User: My target is an mRNA interferase from Bacillota: MMIKRGDVYYADLAGVKGSEQGGIRPVVVVQNDKGNRYSKTIIVAPISKKMSKPPIPTHVIFSNSALSYVSMILCEQLRTIDKSRLGQWICTLDKKTMEKIDHAIMVSLSL
The starting binder is this nanobody: EVQLVESGGGLVQPGGSLRLSCAASGFTFSHHNMSWVRQAPGKGLEWIGRINVFGFTDYNPSLESLVTISRDNSKNTLYLQMNSLRAEDTATYYCARDNPGNIRSRSPDGLDVWGQGTTVTVSS

Co-folded model of the target and the binder:
Amino acid sequence: MMIKRGDVYYADLAGVKGSEQGGIRPVVVVQNDKGNRYSKTIIVAPISKKMSKPPIPTHVIFSNSALSYVSMILCEQLRTIDKSRLGQWICTLDKKTMEKIDHAIMVSLSL
Amino acid sequence: EVQLVESGGGLVQPGGSLRLSCAASGFTFSHHNMSWVRQAPGKGLEWIGRINVFGFTDYNPSLESLVTISRDNSKNTLYLQMNSLRAEDTATYYCARDNPGNIRSRSPDGLDVWGQGTTVTVSS
Repeated sequence: MMIKRGDVYYADLAGVKGSEQGGIRPVVVVQNDKGNRYSKTIIVAPISKKMSKPPIPTHVIFSNSALSYVSMILCEQLRTIDKSRLGQWICTLDKKTMEKIDHAIMVSLSL
Repeated sequence: EVQLVESGGGLVQPGGSLRLSCAASGFTFSHHNMSWVRQAPGKGLEWIGRINVFGFTDYNPSLESLVTISRDNSKNTLYLQMNSLRAEDTATYYCARDNPGNIRSRSPDGLDVWGQGTTVTVSS
């Protein structure tokens, strides 16, 4: 099974502090597919339930039937994780959502 | 219908080896972490180990020298290889599918689909 950019998995994000997104939660793979194929680690953005407070430019809102709630991708909280932290595949995000993620990552990193 | 069917159990002599198989159907096998659990006669459930969607394994420390879990996603099949079997390894062995969030738990509590089990008897 090949991890691809745009795939959503459950992941174990244990070992966080403060406002960092932790625990077992969905993540989207944002690493390029050469890295996904050849590295032991992947770069992910955590996914959380959309809350009532206004989103910031690094947040991407999306819905998918595989998740029971409107979700928010936190492109300001990029993480490098070992592939062993991955659980079940949930879905793969569409091109339009990935384009929004691309822009949100550029905002996060001032690119 | 989601199903897990174990096979390969039977009578084996002490010191012997045995490979159990688990055929999965009714769901996309390659998308799920999978576990093995056993239950000796008159005992509780003992989690053996888990293999994640990419083939990384986590084992019960008390069993890790005796077992190897593998998967073949092209055949929708989970395997348990057991070596150097002892009388205390006599049990019913269950294949199970992990709940979506069950990544590092070392107990049977996070398993949502179970097979009917296959019985291994280690006896001379």
Where is the site?

Reply: It spans the target's Met1 and Ile3, the stretch from Tyr9 to Ala14, Ile24, Lys40, and Asp82 to Trp89. Numbering runs sequentially along each chain, with no antibody scheme. All structures and outcomes here are computed, not measured, with each effect judged by comparing predicted interfaces.

User: Call the best design so far the template. Is N52K/R104G, in the binder's CDR2 and CDR3 loops, a weaker or stronger partner for the target?

Reply: The starting template has no reliable pose, so its contacts are unknown. The variant is predicted to be weaker. Its placement is uncertain too, leaving the loss unexplained.

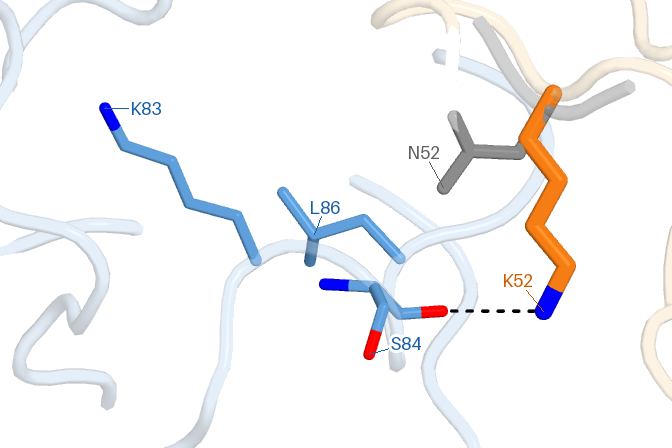
N52K with target Lys83, Ser84 and Leu86; close-ups show the old side chain in gray, the new in orange and target residues in blue. In every panel, a dashed line is a polar contact in that particular model; the description keeps to bonds found in a majority of the models.

User: Is F54R/R104M, in the same loops, an upgrade?

Reply: No, a predicted downgrade. It also lacks a dependable pose, and neither mutation can be singled out.

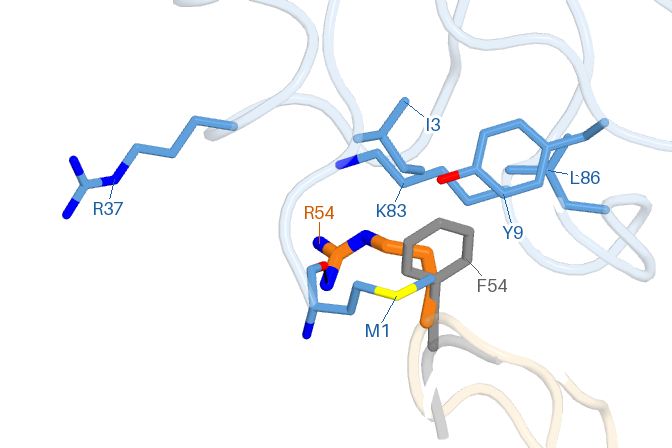
F54R with target Ile3, Arg37, Lys83 and Leu86.

User: Is P100Q/G101W, within CDR3, an improvement over the template?

Reply: No, it is modelled as a step backward. Proline and glycine often shape loops, which may matter here, but there are no trustworthy contacts to consult.

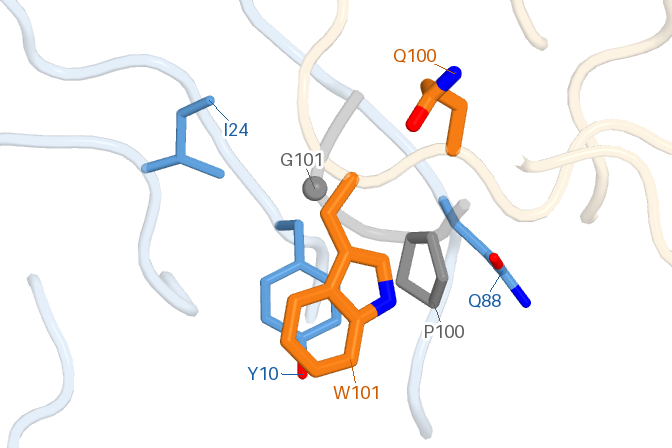
P100Q/G101W with target Tyr10, Ile24 and Gln88.

User: Is the F54L variant a poorer binder than the template?

Reply: No, it is predicted to bind far better and becomes the template. The nanobody now has a defined pose, with Leu54 against the target's Ile3, Lys83 and Leu86. Leucine probably fits a space too tight for a phenyl ring.

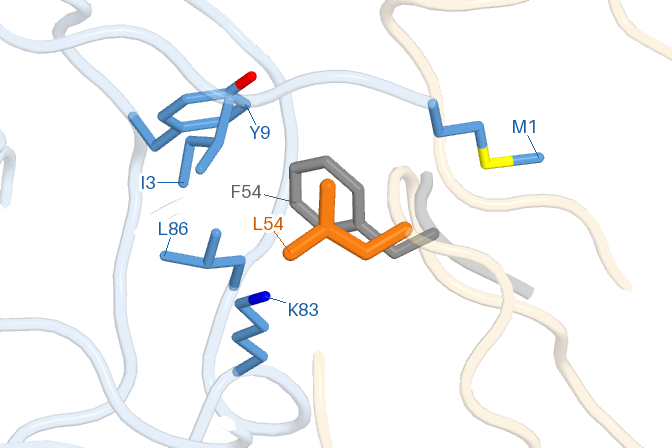
F54L with target Ile3, Lys83 and Leu86.

User: In CDR1, Asn33 hydrogen-bonds to the target's Leu86 backbone and touches Gly87, while CDR2's Phe56 lies against target Lys83 and Ser84. Tell me whether N33L/F56Y leaves binding better or worse.

Reply: Better, by prediction, and both mutations carry forward. Leu33 loses the hydrogen bond but still meets Gly87, and Tyr56 keeps the same partners. These contacts don't explain the gain or reveal which mutation supplies it.

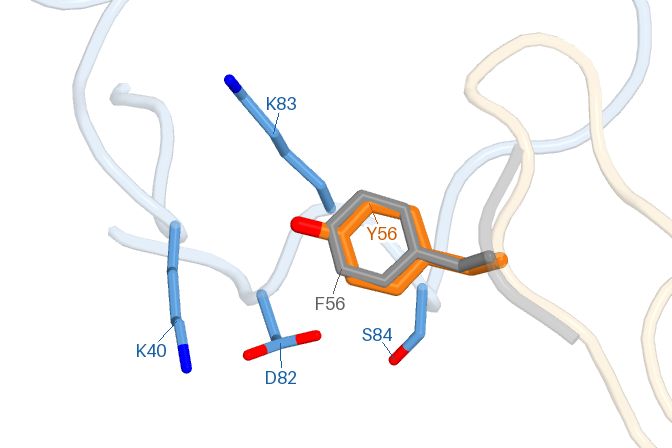
F56Y with target Lys40, Asp82, Lys83 and Ser84.

User: CDR3's Ile103 nestles among target Tyr10, Ala11, Asp12, Ile24 and Gly87. Does I103R make a weaker or stronger partner?

Reply: Much weaker, the prediction suggests. Arg103 only grazes Ile24 and loses the other contacts. A long, charged side chain seems unable to settle where compact, nonpolar isoleucine does, even with Asp12 nearby.

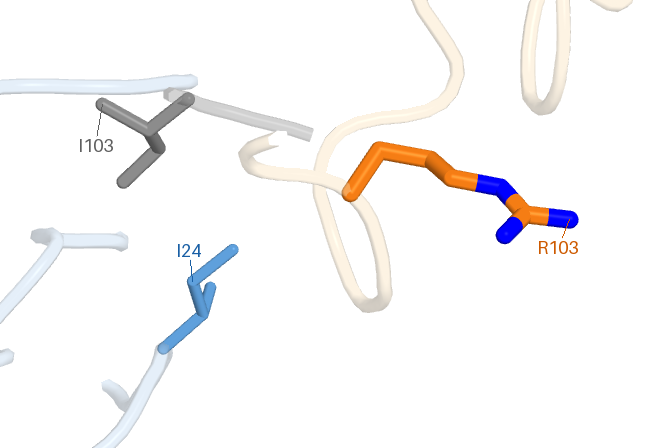
I103R with target Ile24, the old binder laid onto the new pose.

User: The binder's Tyr56 rests on target Lys83 and Ser84, and CDR3's Asp98 has no consistent target contact. Is Y56D/D98H an upgrade?

Reply: No, a computed downgrade. Asp56 keeps Ser84, loses Lys83 and sits near the target's Asp82, while His98 finds no lasting partner. Repulsion between the aspartates and loss of the ring are plausible causes, though D98H may contribute.

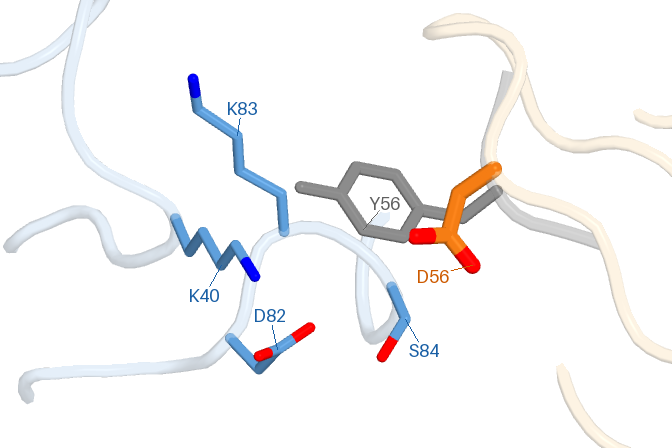
Y56D with target Lys40, Asp82, Lys83 and Ser84.

User: The binder's Leu33 meets target Gly87, and its Pro100 meets target Tyr10 and Gln88. Does L33Q/P100L improve on the template?

Reply: No, it is predicted to be a large step backward. Both new residues keep the same partners, so the contacts offer no explanation. Added polarity at 33 or a looser CDR3 could be responsible.

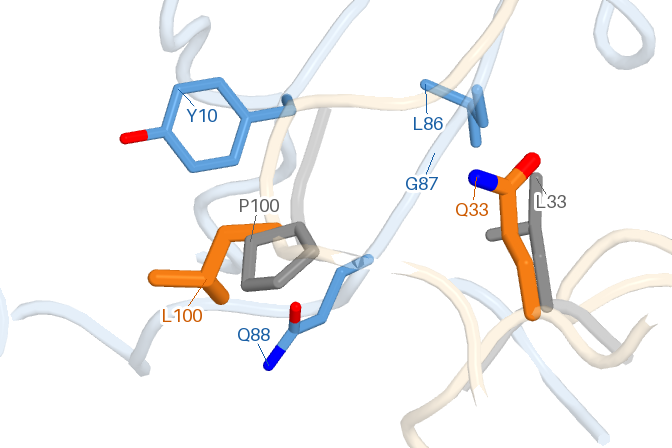
L33Q/P100L with target Tyr10, Gly87 and Gln88.

User: Take the binder's Tyr56, on target Lys83 and Ser84, and its Ile103, in the patch around target Tyr10 and Ile24. Is Y56D/I103Q a poorer binder?

Reply: Yes, far poorer in the prediction, and it can no longer be placed reliably. Putting charged or polar groups at both positions probably removes packing that holds the loops on the target.

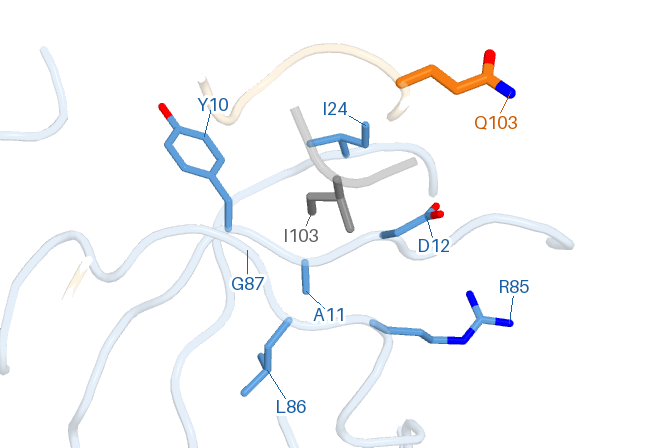
I103Q with target Tyr10, Asp12, Ile24 and Gly87, the variant laid onto the earlier design's pose.

User: CDR2's Val53 leans on target Tyr9. Tell me whether V53Y makes binding better or worse.

Reply: Much worse, as modelled, and the pose becomes uncertain. Tyrosine is likely too bulky for the space that valine occupies.

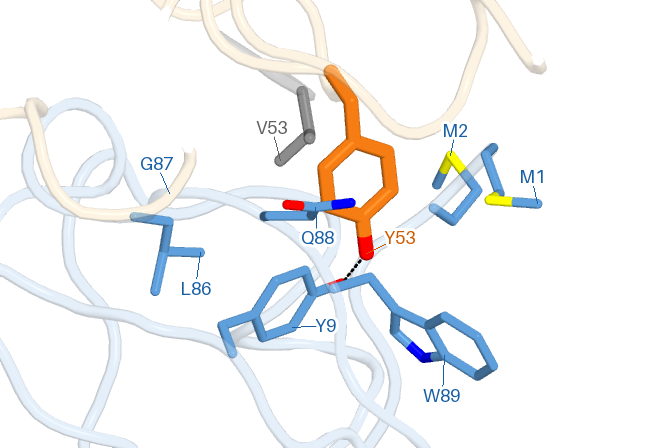
V53Y with target Met1, Tyr9, Leu86 and Trp89.

User: CDR2's Asn52 hydrogen-bonds to the backbone of target Lys83 and Leu86, while Ile103 fills its usual patch. Is N52V/I103M a weaker or stronger partner?

Reply: It is expected to be far weaker, with no clear pose. Valine's side chain cannot make those hydrogen bonds, and methionine lacks isoleucine's branched shape. Either change could account for the loss.

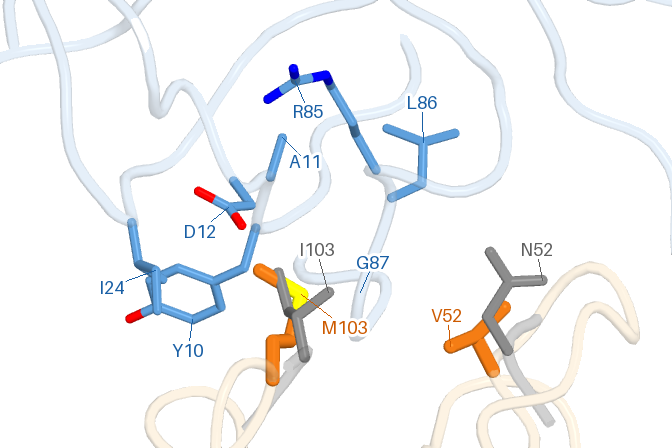
N52V/I103M with target Tyr10, Asp12, Ile24 and Leu86.

User: CDR1's His32 touches target Gln88, and the binder's Leu54 touches target Ile3, Lys83 and Leu86. Is H32N/L54V an upgrade?

Reply: No, more of a predicted sidegrade, so the template stays. Asn32 hydrogen-bonds to Gln88, while the shorter Val54 keeps Ile3 and Lys83 but loses Leu86. The changes may offset each other, or both may matter little.

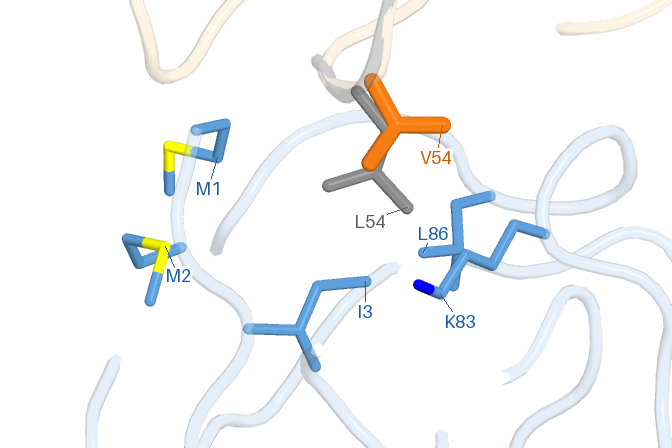
L54V with target Ile3, Lys83 and Leu86.

User: With Leu54 in that same spot and the binder's Pro100 on target Tyr10 and Gln88, is L54F/P100T an improvement?

Reply: No, it is computed as a major step backward, without a dependable pose. That fits the earlier preference for leucine over phenylalanine at 54, although P100T may add to the damage.

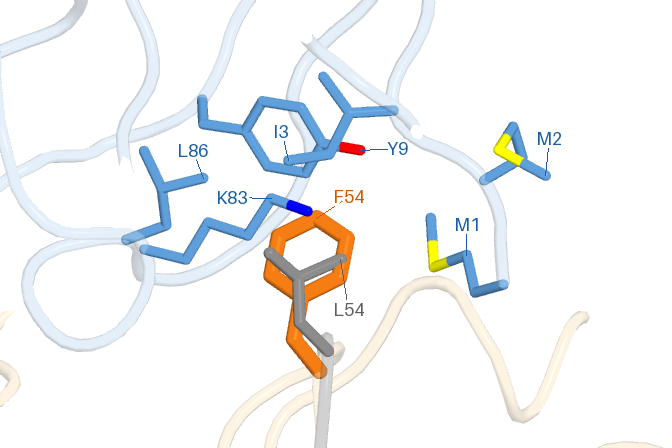
L54F with target Ile3, Tyr9, Lys83 and Leu86.

User: CDR1's Ser30 has no regular target partner, and Val53 sits against target Tyr9. Is S30V/V53F a poorer binder than the template?

Reply: Yes, it is predicted to be poorer. Val30 reaches target Met1, and Phe53 touches target Met1, Ile3, Tyr9 and Leu86, but the binder's Leu54 loses Leu86. The ring may crowd its neighbour, so extra contacts need not mean a better fit.

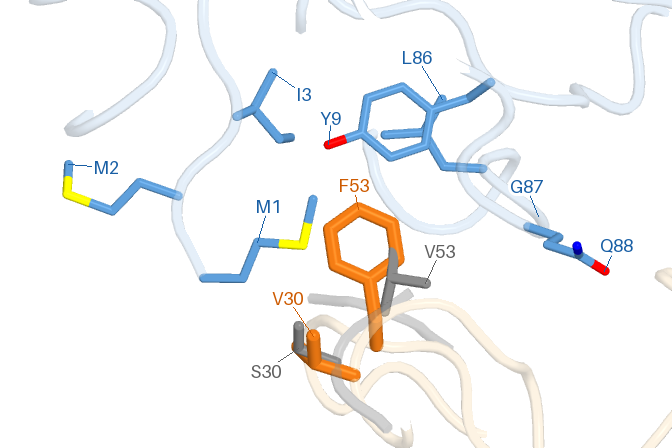
S30V/V53F with target Met1, Ile3, Tyr9 and Leu86.

User: The template's Leu54 contacts target Ile3, Lys83 and Leu86, and CDR3's Asn99 just brushes target Gln88. Tell me whether L54Q/N99K binds better or worse.

Reply: Better, according to the prediction, making it the new template. Gln54 keeps Ile3 and Lys83, gives up Leu86 and hydrogen-bonds to the target's Met1 backbone. Lys99 still only brushes Gln88. The new hydrogen bond is a plausible reason, but neither mutation is tested alone.

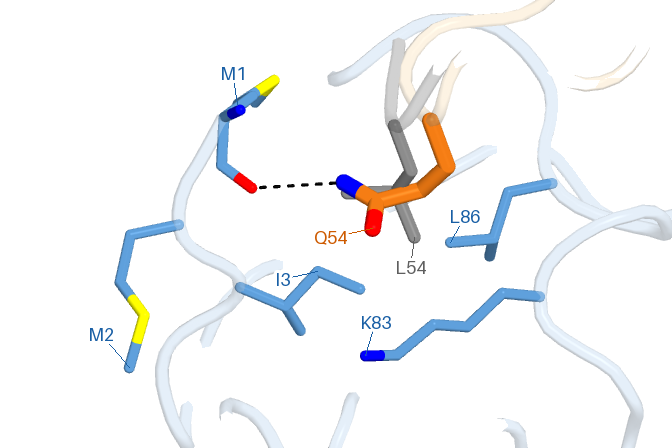
L54Q with target Met1, Ile3, Lys83 and Leu86.

User: CDR3's Arg104 forms a salt bridge with target Asp12. Is R104N a weaker or stronger partner?

Reply: Apparently neither, as modelled, and the template keeps arginine. Asn104 hydrogen-bonds to Asp12, suggesting that a neutral polar partner serves about as well as a charged one.

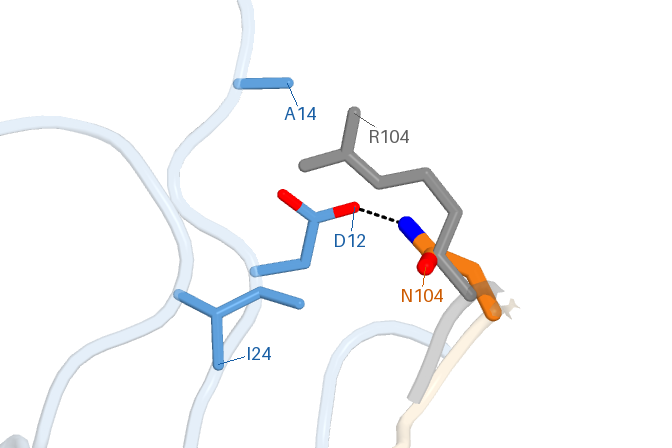
R104N with target Asp12, Ala14 and Ile24.

User: The binder's Leu33 still lies against target Gly87. Is L33E an upgrade?

Reply: No, a steep predicted downgrade. Glu33 keeps that contact, and the binder even gains packing, from Val53 to target Gly87 and from Arg104 to target Asp12. The contacts don't account for the drop, but burying a negative charge against backbone could be costly.

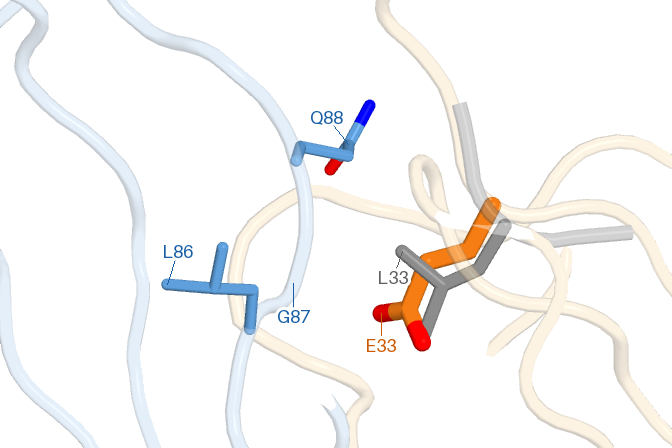
L33E with target Leu86, Gly87 and Gln88.

User: In CDR3, Gly101 skims target Tyr10 and Ile24, and Ile103 contacts both, plus Ala11, Asp12 and Gly87. Is G101Y/I103L an improvement?

Reply: No, a modelled step backward. Tyr101 only grazes Ile24. Leu103 lies against target Asp12 and Arg85, with a backbone hydrogen bond to Asp12, but loses the rest of the patch. The binder's Pro100 also loses target Gln88. Either mutation may have shifted the loop.

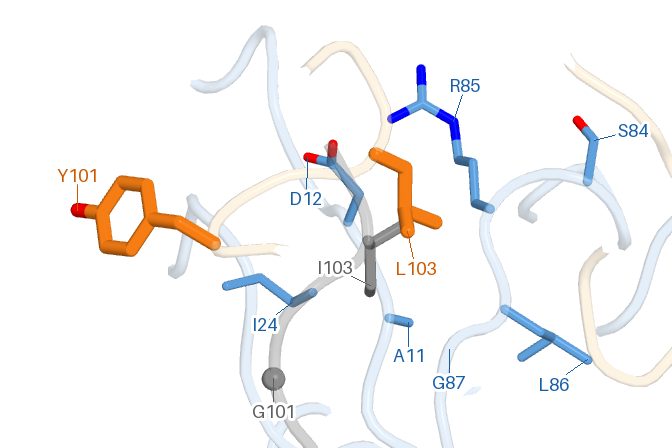
G101Y/I103L with target Asp12, Ile24 and Arg85.

User: In the current template, Pro100 rests on target Gln88. Is P100I a poorer binder?

Reply: No, it is predicted to be equivalent, so proline stays. Ile100 touches target Tyr10 and Gln88, and the binder's Gly101 gains a backbone hydrogen bond to Gln88. The proline ring appears dispensable, perhaps because these contacts make up for lost rigidity.

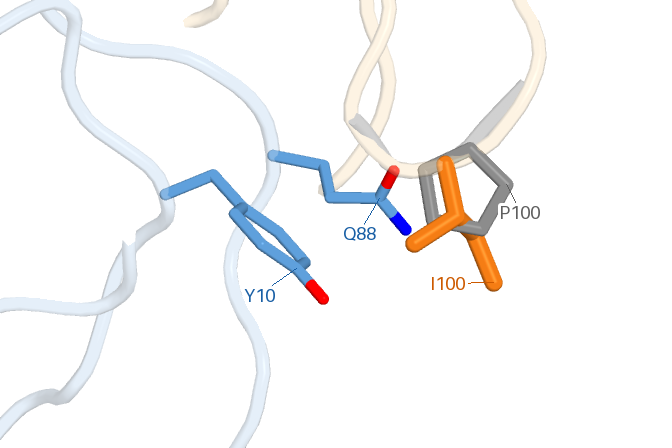
P100I with target Tyr10 and Gln88.

User: Which design is best overall?

Reply: The one carrying N33L/F54Q/F56Y/N99K is predicted to bind far better than the start, with moderate confidence in its interface. Its sequence is: EVQLVESGGGLVQPGGSLRLSCAASGFTFSHHLMSWVRQAPGKGLEWIGRINVQGYTDYNPSLESLVTISRDNSKNTLYLQMNSLRAEDTATYYCARDKPGNIRSRSPDGLDVWGQGTTVTVSS

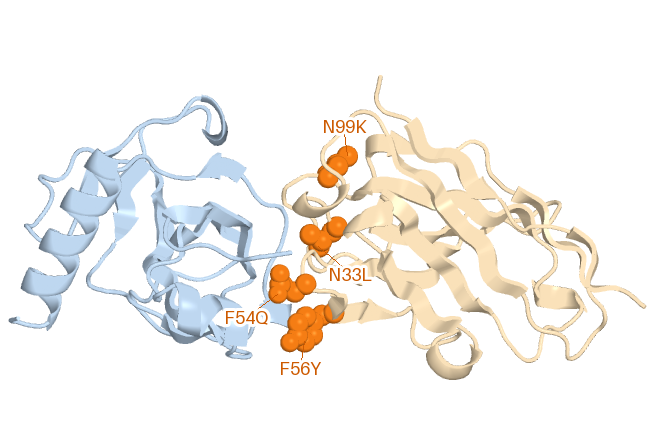
The whole final complex, with the target in pale blue, the binder in pale orange and side chains that differ from the start as orange spheres.

User: What does this target want from a binder?

Reply: The predictions favor a closely fitted CDR2. Asn52 hydrogen-bonds to the backbone of target Lys83, Ser84 and Leu86, small Val53 meets target Tyr9, and an aromatic ring at 56 covers target Lys83 and Ser84. Position 54 suits a medium-sized, uncharged side chain against target Ile3 and Lys83, such as leucine or a glutamine that reaches the Met1 backbone.

In the other loops, they favor leucine at 33 against target Gly87, isoleucine at 103 in the patch around target Tyr10 and Ile24, and a hydrogen-bond donor at 104 for target Asp12. The binder's His31 meets target Met1 and Trp89, though it is never varied, while His32 and Pro100 meet target Gln88 and tolerate some change.

They argue against aromatic rings at 53 or 54, negative charge at 33 and probably 56, and replacing Ile103 or perhaps Asn52. The warnings about 52, 56 and every replacement at 103 except arginine rest on paired mutations, so they are less certain.